Client: My target is a helix-turn-helix transcriptional regulator from Micrococcales, possibly just one domain of it: MTTSISISRPTLNSIAERLAAIERDISSTRVPVLDSLLTPPALAGQLDVTERTLSEWRITGRGPAFIRLGKTVRYRSAAVEAWLLSQEHRSTSEEVRY

My starting antibody Fv, with heavy (HC) and light (LC) chains each numbered sequentially, is: VH: QVQLQESGAELVRPGASVKLSCKASGYSITDSSMNWVKQRPGQGLEWIGNIYPEIDKTNYNQKFKDKATLTVDKSSNTAYIQLSSPTSEDSAVYYCTRFYDDQDYWGQGTTLTVSA VL: DIQLTQSPALMSASPGEKVTMTCSASSSISSVYWYQQKPRSSPKPWIYLTSRLASGVPARFSGSGSGTSYSLTISSMEAEDAATYYCQQSDGSTETFGGGTKLELK

Folding the sequences together gives this model.
């Protein structure tokens, strides 16, 4: 627990406001903890591609956004989801654009 | 530094199951898939399969799916290949390899000899 | 799965000659990886993503291609280039190696 939440003297009308402030603080914090991160092999397995395909995408800039932590790579679940949404097509005719 | 250290040379009789190992150092084996490659004397490279450690998923070259079983022990940071019912055609060097970005890491190879 | 065919299986070149070898895929692939292997040694990464040289690879090497047709070229053969060269592809969930091209010094 890195944050000290002050709870010394809540009033009745402030409980809902403090809950809303806590919700805003949580939603405004930076990238969530490690349980929202995927390793390259985990993502490759879920997408049914080789890990080398993911590596090619990282080098060419085609795949999901990634985080480099020293010598390791991680993917945020939200970045993978955003990238998957950008890859959706309703028909093969839609793919033939530019 | 990343290193893949394979087990020593093996001499087995036909039919005696054998298990070869590949110990990774310099990274956690869960950070990358592990691949196995076979090379018979004077012949080319054949991909046997890979294993994705965290999700217990393996992919095999169809030629090897009834011959090889790939496993990982995360606690010892070691990958394994088990060969069932070896024949003289299984005599080869077996490499473990990690394909990563613009670099590959290869073990030194384990020579397996299946003597009739 | 995708098959890779390397041509020629065996070739010779004198020092200074231009060398070109090919890797053909049974269906379109995204890129090719090349390895150099000398006798009694593990394969060494040589070219990745079709055209990018691995660390320490001399500038006389180049790679090119797209779709089903790829090549490795040595602009001017040197004695140390005698080796066997393998191509590899990684599309889908499996990996495939070509049969190799053995390059000998003439």
């Amino acid at each position: 627990m890195t944050t000290s939440i002050s709870i010394s003297r809540p009033t009745l009308n402030s409980i809902a406001e403090r809950l809303a402030a806590i919700e805003r603080d949580i939603s405004s914090t930076r990238v969530p903890v490690l349980d929202s991160l995927l390793t390259p092999p985990a993502l490759a397995g879920q997408l049914d591609v080789t890990e080398r395909t993911l590596s090619e995408w990282r080098i060419t800039g085609r795949g999901p956004a990634f985080i480099r932590l020293g010598k390791t790579v991680r993917y945020r679940s939200a970045a993978v989801e955003a990238w998957l949404l950008s890859q959706e097509h309703r028909s093969t005719s839609e793919e033939v654009r530019y | 530094q990343v290193q893949l250290q394979e087990s020593g040379a093996e001499l087995v009789r036909p039919g005696a199951s054998v298990k070869l190992s590949c110990k990774a150092s310099g990274y956690s084996i869960t950070d990358s898939s592990m691949n196995w490659v076979k090379q018979r004397p004077g012949q080319g490279l054949e991909w046997i399969g890979n294993i994705y450690p965290e999700i217990d998923k393996t992919n095999y070259n169809q030629k090897f799916k009834d011959k090889a079983t790939l496993t990982v022990d995360k606690s010892s940071n070691t990958a394994y290949i088990q060969l069932s019912s070896p024949t003289s055609e299984d005599s080869a060097v077996y490499y473990c390899t990690r394909f990563y970005d613009d670099q590959d890491y290869w073990g030194q190879g384990t020579t397996l000899t299946v003597s009739a | 799965d995708i098959q890779l065919t390397q041509s020629p299986a065996l070739m010779s070149a004198s020092p200074g000659e231009k060398v070109t070898m090919t890797c053909s895929a049974s269906s379109s692939i995204s890129s090719v990886y090349w390895y150099q292997q000398k006798p009694r040694s593990s394969p060494k990464p040589w070219i990745y993503l079709t055209s990018r040289l691995a660390s320490g690879v001399p500038a006389r090497f180049s790679g090119s291609g797209s779709g089903t047709s790829y090549s490795l070229t040595i602009s001017s053969m040197e004695a140390e280039d005698a080796a066997t060269y393998y191509c590899q592809q990684s599309d889908g969930s499996t990996e495939t190696f070509g049969g190799g091209t053995k390059l000998e010094l003439k």

Consultant: Every structure and outcome here is computed by prediction, and none is measured.

Client: My colleague expects poorer binding with alanine in place of HC Ser33, serine in place of HC Tyr52 and glutamine in place of HC Lys57. Is that so?

Consultant: No, predicted binding is comparable, so the starting design stays. HC Ala33 keeps only its backbone hydrogen bond to target Glu51, and HC Gln57 loses the salt bridge to target Asp48. HC Ser52 gives up packing around target Pro41 but bonds to Glu51, perhaps compensating.

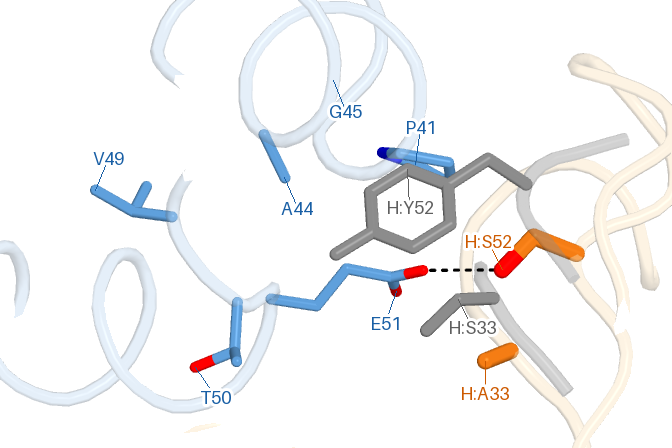
Serine in place of HC Tyr52 and alanine in place of HC Ser33 near target Pro41 and Glu51, with old side chains gray, new ones orange and target residues blue. The close-ups each come from a single predicted structure, whose polar contacts are dashed; the discussion ignores those that don't recur across predictions.

Client: Does isoleucine in place of HC Thr58 leave binding intact?

Consultant: Yes, predicted binding is essentially untouched, and it is not adopted. This CDR-H2 threonine has no steady target contact, and the candidate's pose is uncertain.

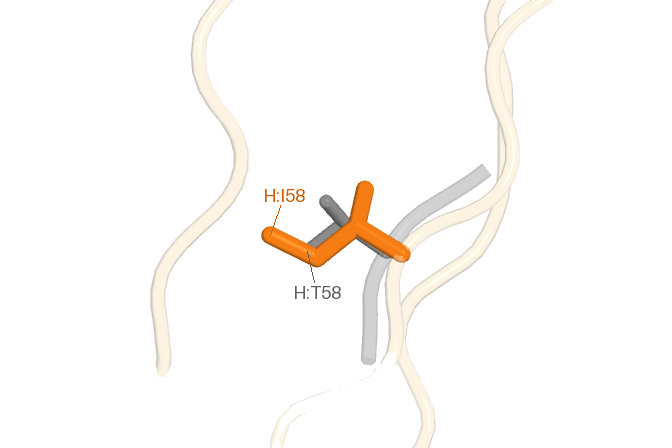
Isoleucine in place of HC Thr58, with no target residue close enough to draw.

Client: Does tyrosine in place of LC Ser90 compromise binding?

Consultant: No, it is a predicted improvement and becomes the best design so far. In CDR-L3, the serine packs against target Thr50 and Arg52, with backbone hydrogen bonds to Thr50 and Thr53. The tyrosine rests against Arg52, and an aromatic ring plausibly suits arginine's flat, charged end. HC Tyr52 also shifts toward target Glu51.

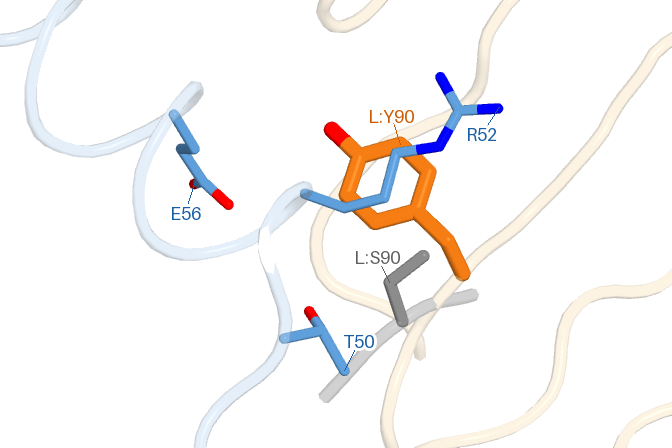
Tyrosine in place of LC Ser90, with target Thr50, Arg52 and Glu56.

Client: Where does lysine in place of LC Tyr90 stand?

Consultant: Behind the best design so far in predicted binding, so tyrosine stays. No reliable pose emerges, but replacing the ring with a positive charge beside target Arg52 could be repulsive.

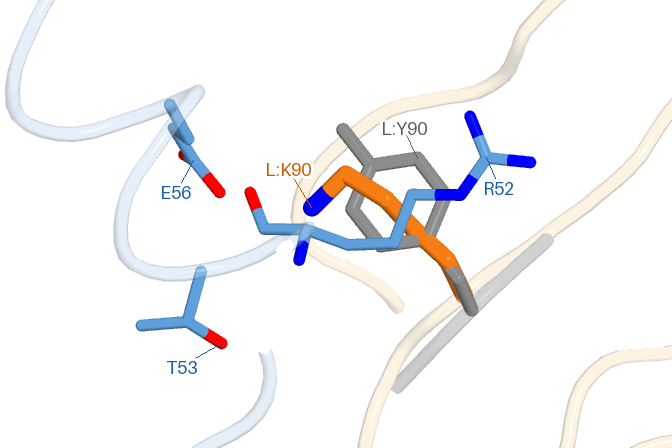
Lysine in place of LC Tyr90, laid onto the earlier pose, with target Arg52, Thr53 and Glu56.

Client: Is my colleague right to expect weaker binding with tyrosine in place of HC Phe99 and aspartate in place of LC Glu95?

Consultant: Yes, the prediction agrees, and both are dropped. HC Phe99, in CDR-H3, packs against target Arg52 and Ser55, while LC Glu95 forms a salt bridge with Arg52. The new pose is uncertain; the added hydroxyl may fit poorly, or the shorter acid may fall short.

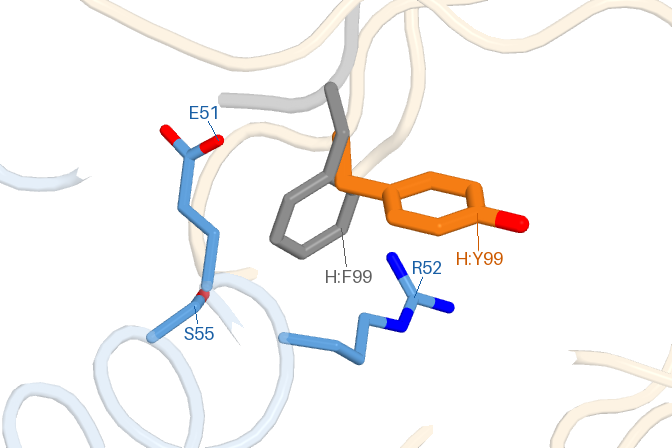
Tyrosine in place of HC Phe99, with target Glu51, Arg52 and Ser55.

Client: Does binding survive tyrosine in place of HC Phe99 with arginine in place of HC Tyr100?

Consultant: It is predicted to be impaired, so neither is kept. HC Tyr100 hydrogen-bonds to target Arg68 and the Gly70 backbone, and lies along Lys71 to Val73. Arginine may be unwelcome among those positive charges, but there is no dependable pose, and HC Tyr99 is again a suspect.

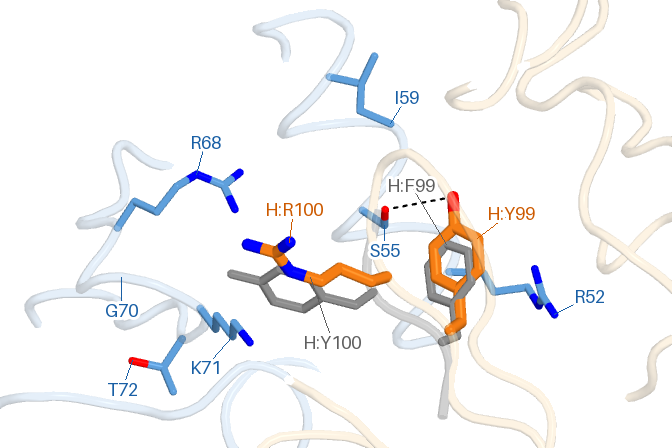
Arginine in place of HC Tyr100 and tyrosine in place of HC Phe99, with target Arg52, Arg68 and Lys71.

Client: Do leucine in place of HC Ser32, asparagine in place of HC Ile55 and glutamate in place of HC Tyr100 compromise binding?

Consultant: Yes, the prediction is worse, and they are set aside. HC Ser32 and Ile55 only graze the region around target Pro41, so the lost HC Tyr100 contacts are a possible cause. With the pose unresolved, I cannot separate the effects.

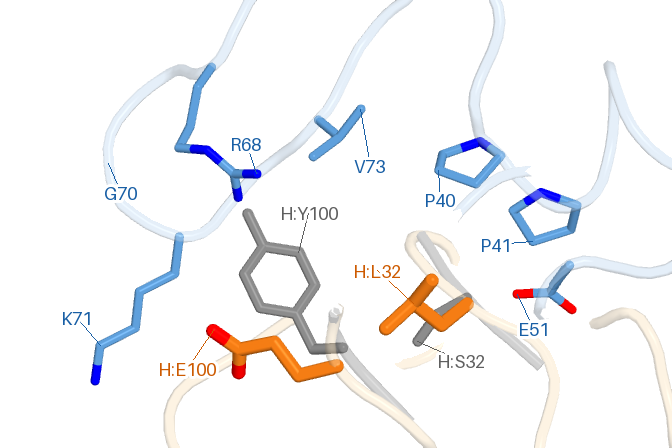
Glutamate in place of HC Tyr100 and leucine in place of HC Ser32, with target Pro41, Glu51, Arg68 and Lys71.

Client: How does a candidate rank with alanine in place of HC Ser32, tyrosine in place of HC Ser33 and isoleucine in place of LC Tyr48?

Consultant: Behind in predicted binding, so it is dropped. HC Ser33, in CDR-H1, hydrogen-bonds to target Glu51, where a bulky ring may not fit. The framework residue LC Tyr48 packs against target Ile59, another contact at risk. The new pose is too uncertain to tell which matters.

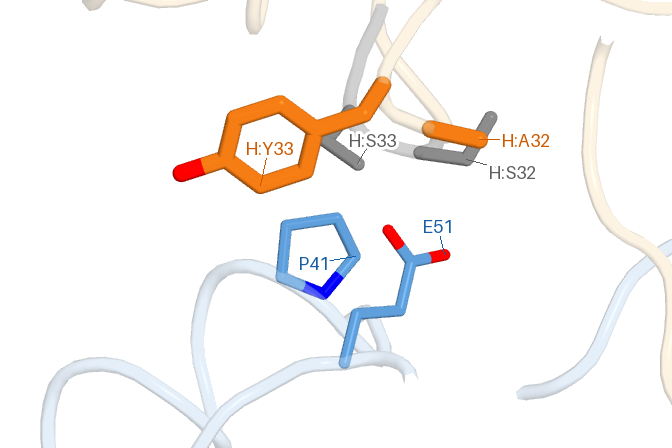
Tyrosine in place of HC Ser33 and alanine in place of HC Ser32, with target Pro41 and Glu51.

Client: My colleague expects a loss from aspartate in place of HC Ser32, threonine in place of HC Ser33 and valine in place of LC Glu95. Do you?

Consultant: Yes, predicted binding is weaker, and none is kept. Although no pose is trustworthy, valine cannot form the salt bridge to target Arg52, and aspartate may repel target Glu51.

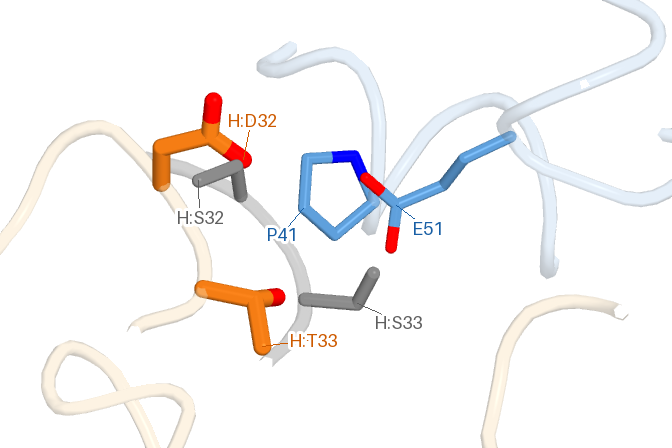
Threonine in place of HC Ser33 and aspartate in place of HC Ser32, with target Pro41 and Glu51.

Client: Does asparagine in place of HC Tyr52 leave binding intact?

Consultant: Yes, it improves predicted binding, giving a new best design so far. The tyrosine touches target Pro41 and Glu51; asparagine keeps the Pro41 packing and hydrogen-bonds to its backbone. HC Pro53 and Glu54 now reach Pro41 too, so the smaller residue may let CDR-H2 settle closer.

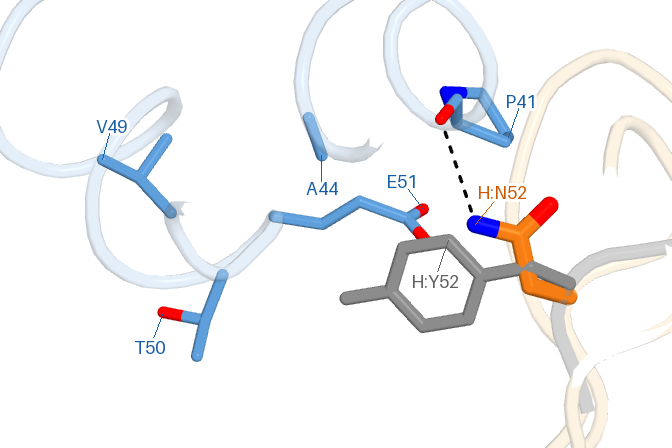
Asparagine in place of HC Tyr52, with target Pro41, Val49 and Glu51.

Client: Does isoleucine in place of HC Asn52 compromise binding?

Consultant: Yes, according to the prediction, so asparagine stays. Isoleucine's side chain cannot hydrogen-bond to the target Pro41 backbone, which may matter in this setting, though the pose is uncertain.

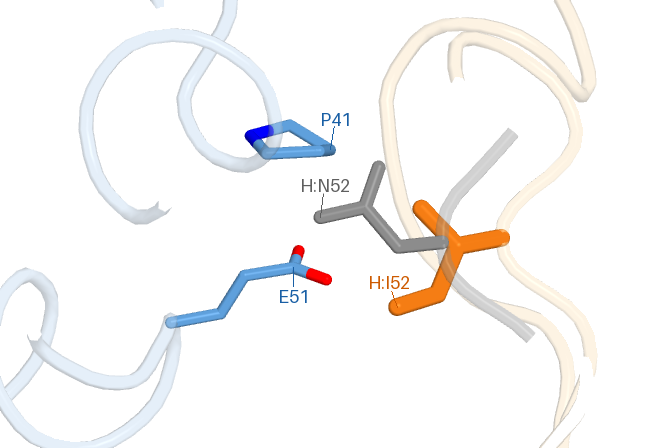
Isoleucine in place of HC Asn52, with target Pro41 and Glu51.

Client: Where do isoleucine in place of HC Thr58 and aspartate in place of HC Gln103 leave us?

Consultant: Ahead in predicted binding, and both are carried forward. HC Gln103 only brushes target Lys71, and neither new residue makes steady contact, although HC Phe99 gains packing on target Glu51. Attraction between aspartate and Lys71 is conceivable, but the contacts do not really explain the gain.

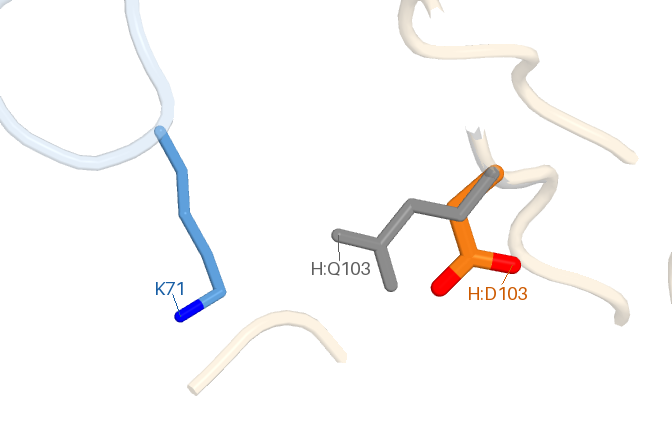
Aspartate in place of HC Gln103, with target Lys71.

Client: My colleague expects poorer binding with isoleucine in place of HC Asn52, glutamine in place of HC Tyr100 and glutamate in place of HC Asp104. Is that true?

Consultant: No, predicted binding is stronger, making this the best design so far. HC Asp104 scarcely reaches target Arg52, whereas the longer glutamate forms a salt bridge. HC Gln100 gives up the hydrogen bonds to target Arg68 and Gly70. HC Ile52 packs on target Pro41, while HC Glu54 gains a bond to target Thr39 and HC Ile55 settles against Ala42 and Gly45. That isoleucine fared worse alone, so context seems to matter, and no single substitution earns the credit.

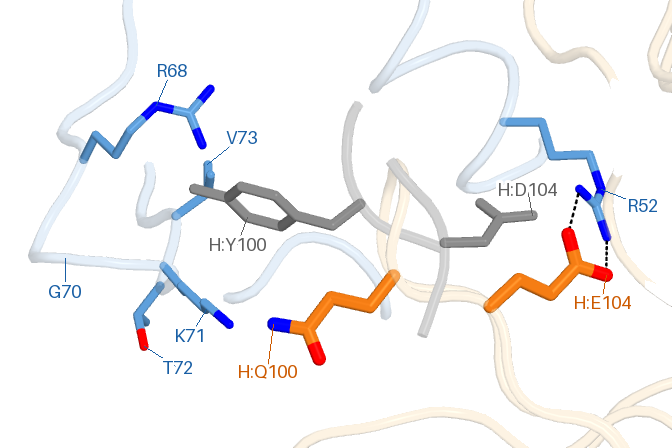
Glutamine in place of HC Tyr100 and glutamate in place of HC Asp104, with target Arg52, Arg68 and Lys71.

Client: Is binding intact with lysine in place of HC Glu54, arginine in place of HC Phe99 and threonine in place of LC Ser30?

Consultant: No, predicted binding is severely impaired, and all are dropped. Arginine would put a positive charge against target Arg52, and the other substitutions may disturb hydrogen bonds to target Thr39 and Glu56. Without a reliable pose, that remains inference.

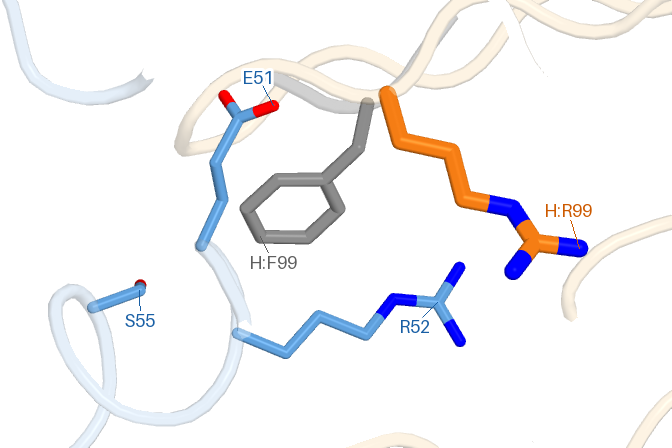
Arginine in place of HC Phe99, with target Glu51, Arg52 and Ser55.

Client: Does threonine in place of HC Ser33 compromise binding?

Consultant: No, predicted binding matches the best design so far, which stays. Both residues offer a small hydroxyl side chain that bonds to target Glu51. Nearby, HC Asp102 takes over the bond to target Ser55 from HC Asp101, which also loses its salt bridge to target Arg58.

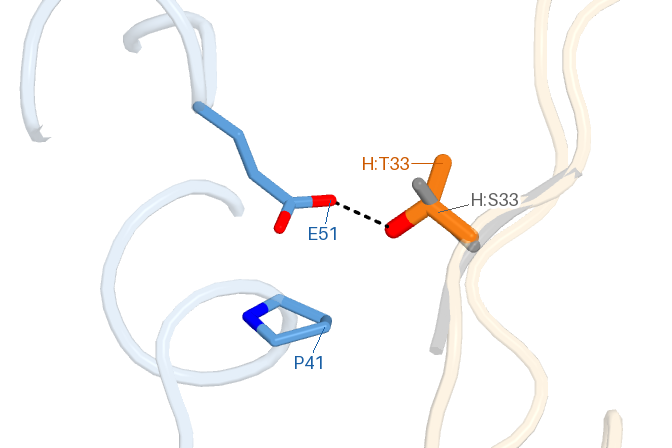
Threonine in place of HC Ser33, with target Pro41 and Glu51.

Client: Where does a candidate stand with aspartate in place of HC Phe99 and lysine in place of LC Leu49?

Consultant: Far behind in predicted binding, so neither is kept. HC Asp99 gains a salt bridge to target Arg52 but loses the ring's packing across Glu51, Arg52 and Ser55. In CDR-L2, LC Lys49 bonds to target Ser55 and still touches Ile59, but leaves Glu56, which also loses hydrogen bonds from LC Ser30 and Tyr90. The new polar contacts apparently cannot repay those losses.

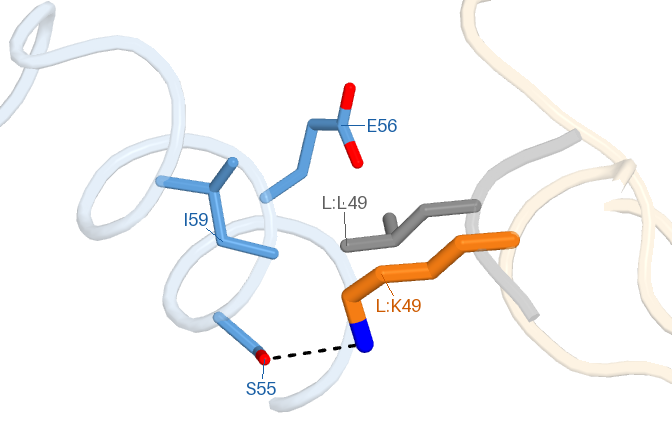
Lysine in place of LC Leu49, with target Ser55, Glu56 and Ile59.

Client: Is my colleague right that proline in place of LC Gly92 with serine in place of LC Glu95 binds more poorly?

Consultant: Yes, far more poorly in the prediction, and both are dropped. Proline keeps the backbone hydrogen bond to target Thr50 and adds packing on Val49, but LC Tyr90 loses its own bond to Thr50. Serine loses the salt bridge and packing with target Arg52. Either that loss or a stiffer loop could be responsible.

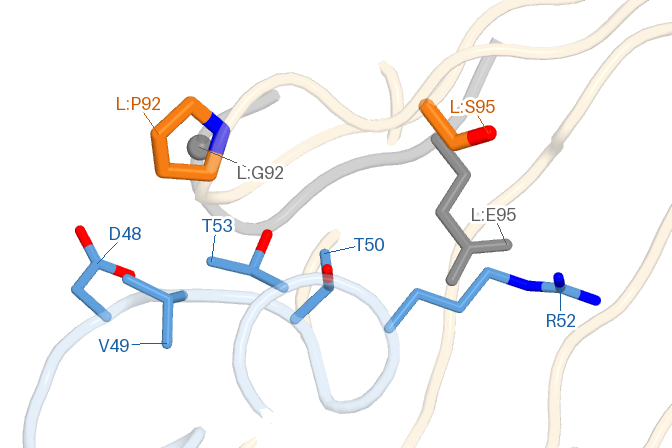
Proline in place of LC Gly92 and serine in place of LC Glu95, with target Val49, Thr50 and Arg52.

Client: Do threonine in place of LC Tyr90 and threonine in place of LC Gly92 leave binding intact?

Consultant: No, predicted binding falls sharply, so neither is kept. LC Thr90 still touches target Thr50 and Arg52, but lacks the tyrosine's packing on Thr53 and hydrogen bond to Glu56. LC Thr92 loses the backbone bond to Thr50, perhaps because the loop needs glycine's flexibility.

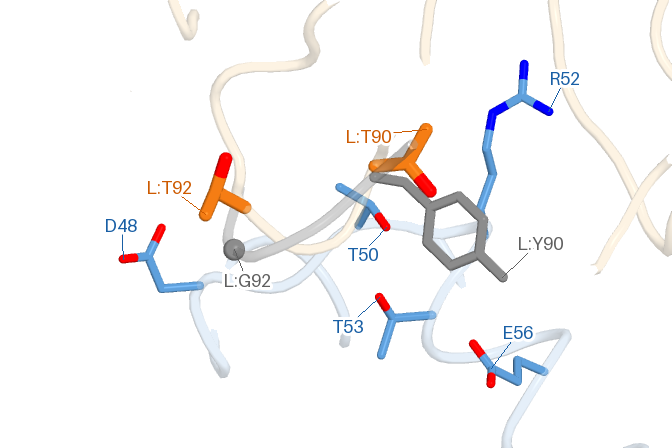
Threonine in place of both LC Tyr90 and LC Gly92, with target Thr50, Arg52, Thr53 and Glu56.

Client: Which design is best overall?

Consultant: The one with LC Tyr90 and HC Ile52, Ile58, Gln100, Asp103 and Glu104. Its predicted binding is far better than the start's, with moderate confidence in the interface: VH: QVQLQESGAELVRPGASVKLSCKASGYSITDSSMNWVKQRPGQGLEWIGNIIPEIDKINYNQKFKDKATLTVDKSSNTAYIQLSSPTSEDSAVYYCTRFQDDDEYWGQGTTLTVSA VL: DIQLTQSPALMSASPGEKVTMTCSASSSISSVYWYQQKPRSSPKPWIYLTSRLASGVPARFSGSGSGTSYSLTISSMEAEDAATYYCQQYDGSTETFGGGTKLELK

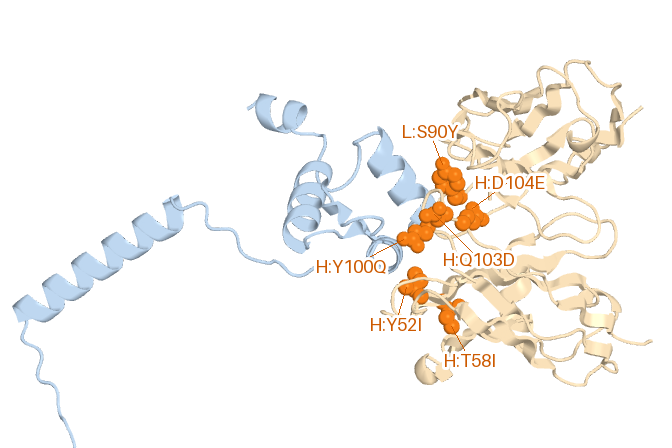
The final complex, with the target pale blue, the binder pale orange and side chains that differ from the start as orange spheres.

Client: What does this target want from a binder?

Consultant: The predictions favor surrounding target Arg52 with aromatic rings, at HC Phe99 and LC Tyr33 and Tyr90, and long acids, at HC Glu104 and LC Glu95. They favor further acids, HC Asp101 and Asp103, facing target Arg58 and Lys71, and a small hydroxyl residue at HC position 33 for target Glu51. LC Leu49 supplies nonpolar packing by target Ile59, and LC Gly92 a backbone bond to target Thr50. By target Pro41, HC position 52 does well with asparagine or, in the right company, isoleucine.

They disfavor positive charge near target Arg52, and candidates that replace HC Phe99, LC Tyr90, LC Gly92 or LC Glu95. Most of those warnings come from combined substitutions, so individual blame remains uncertain.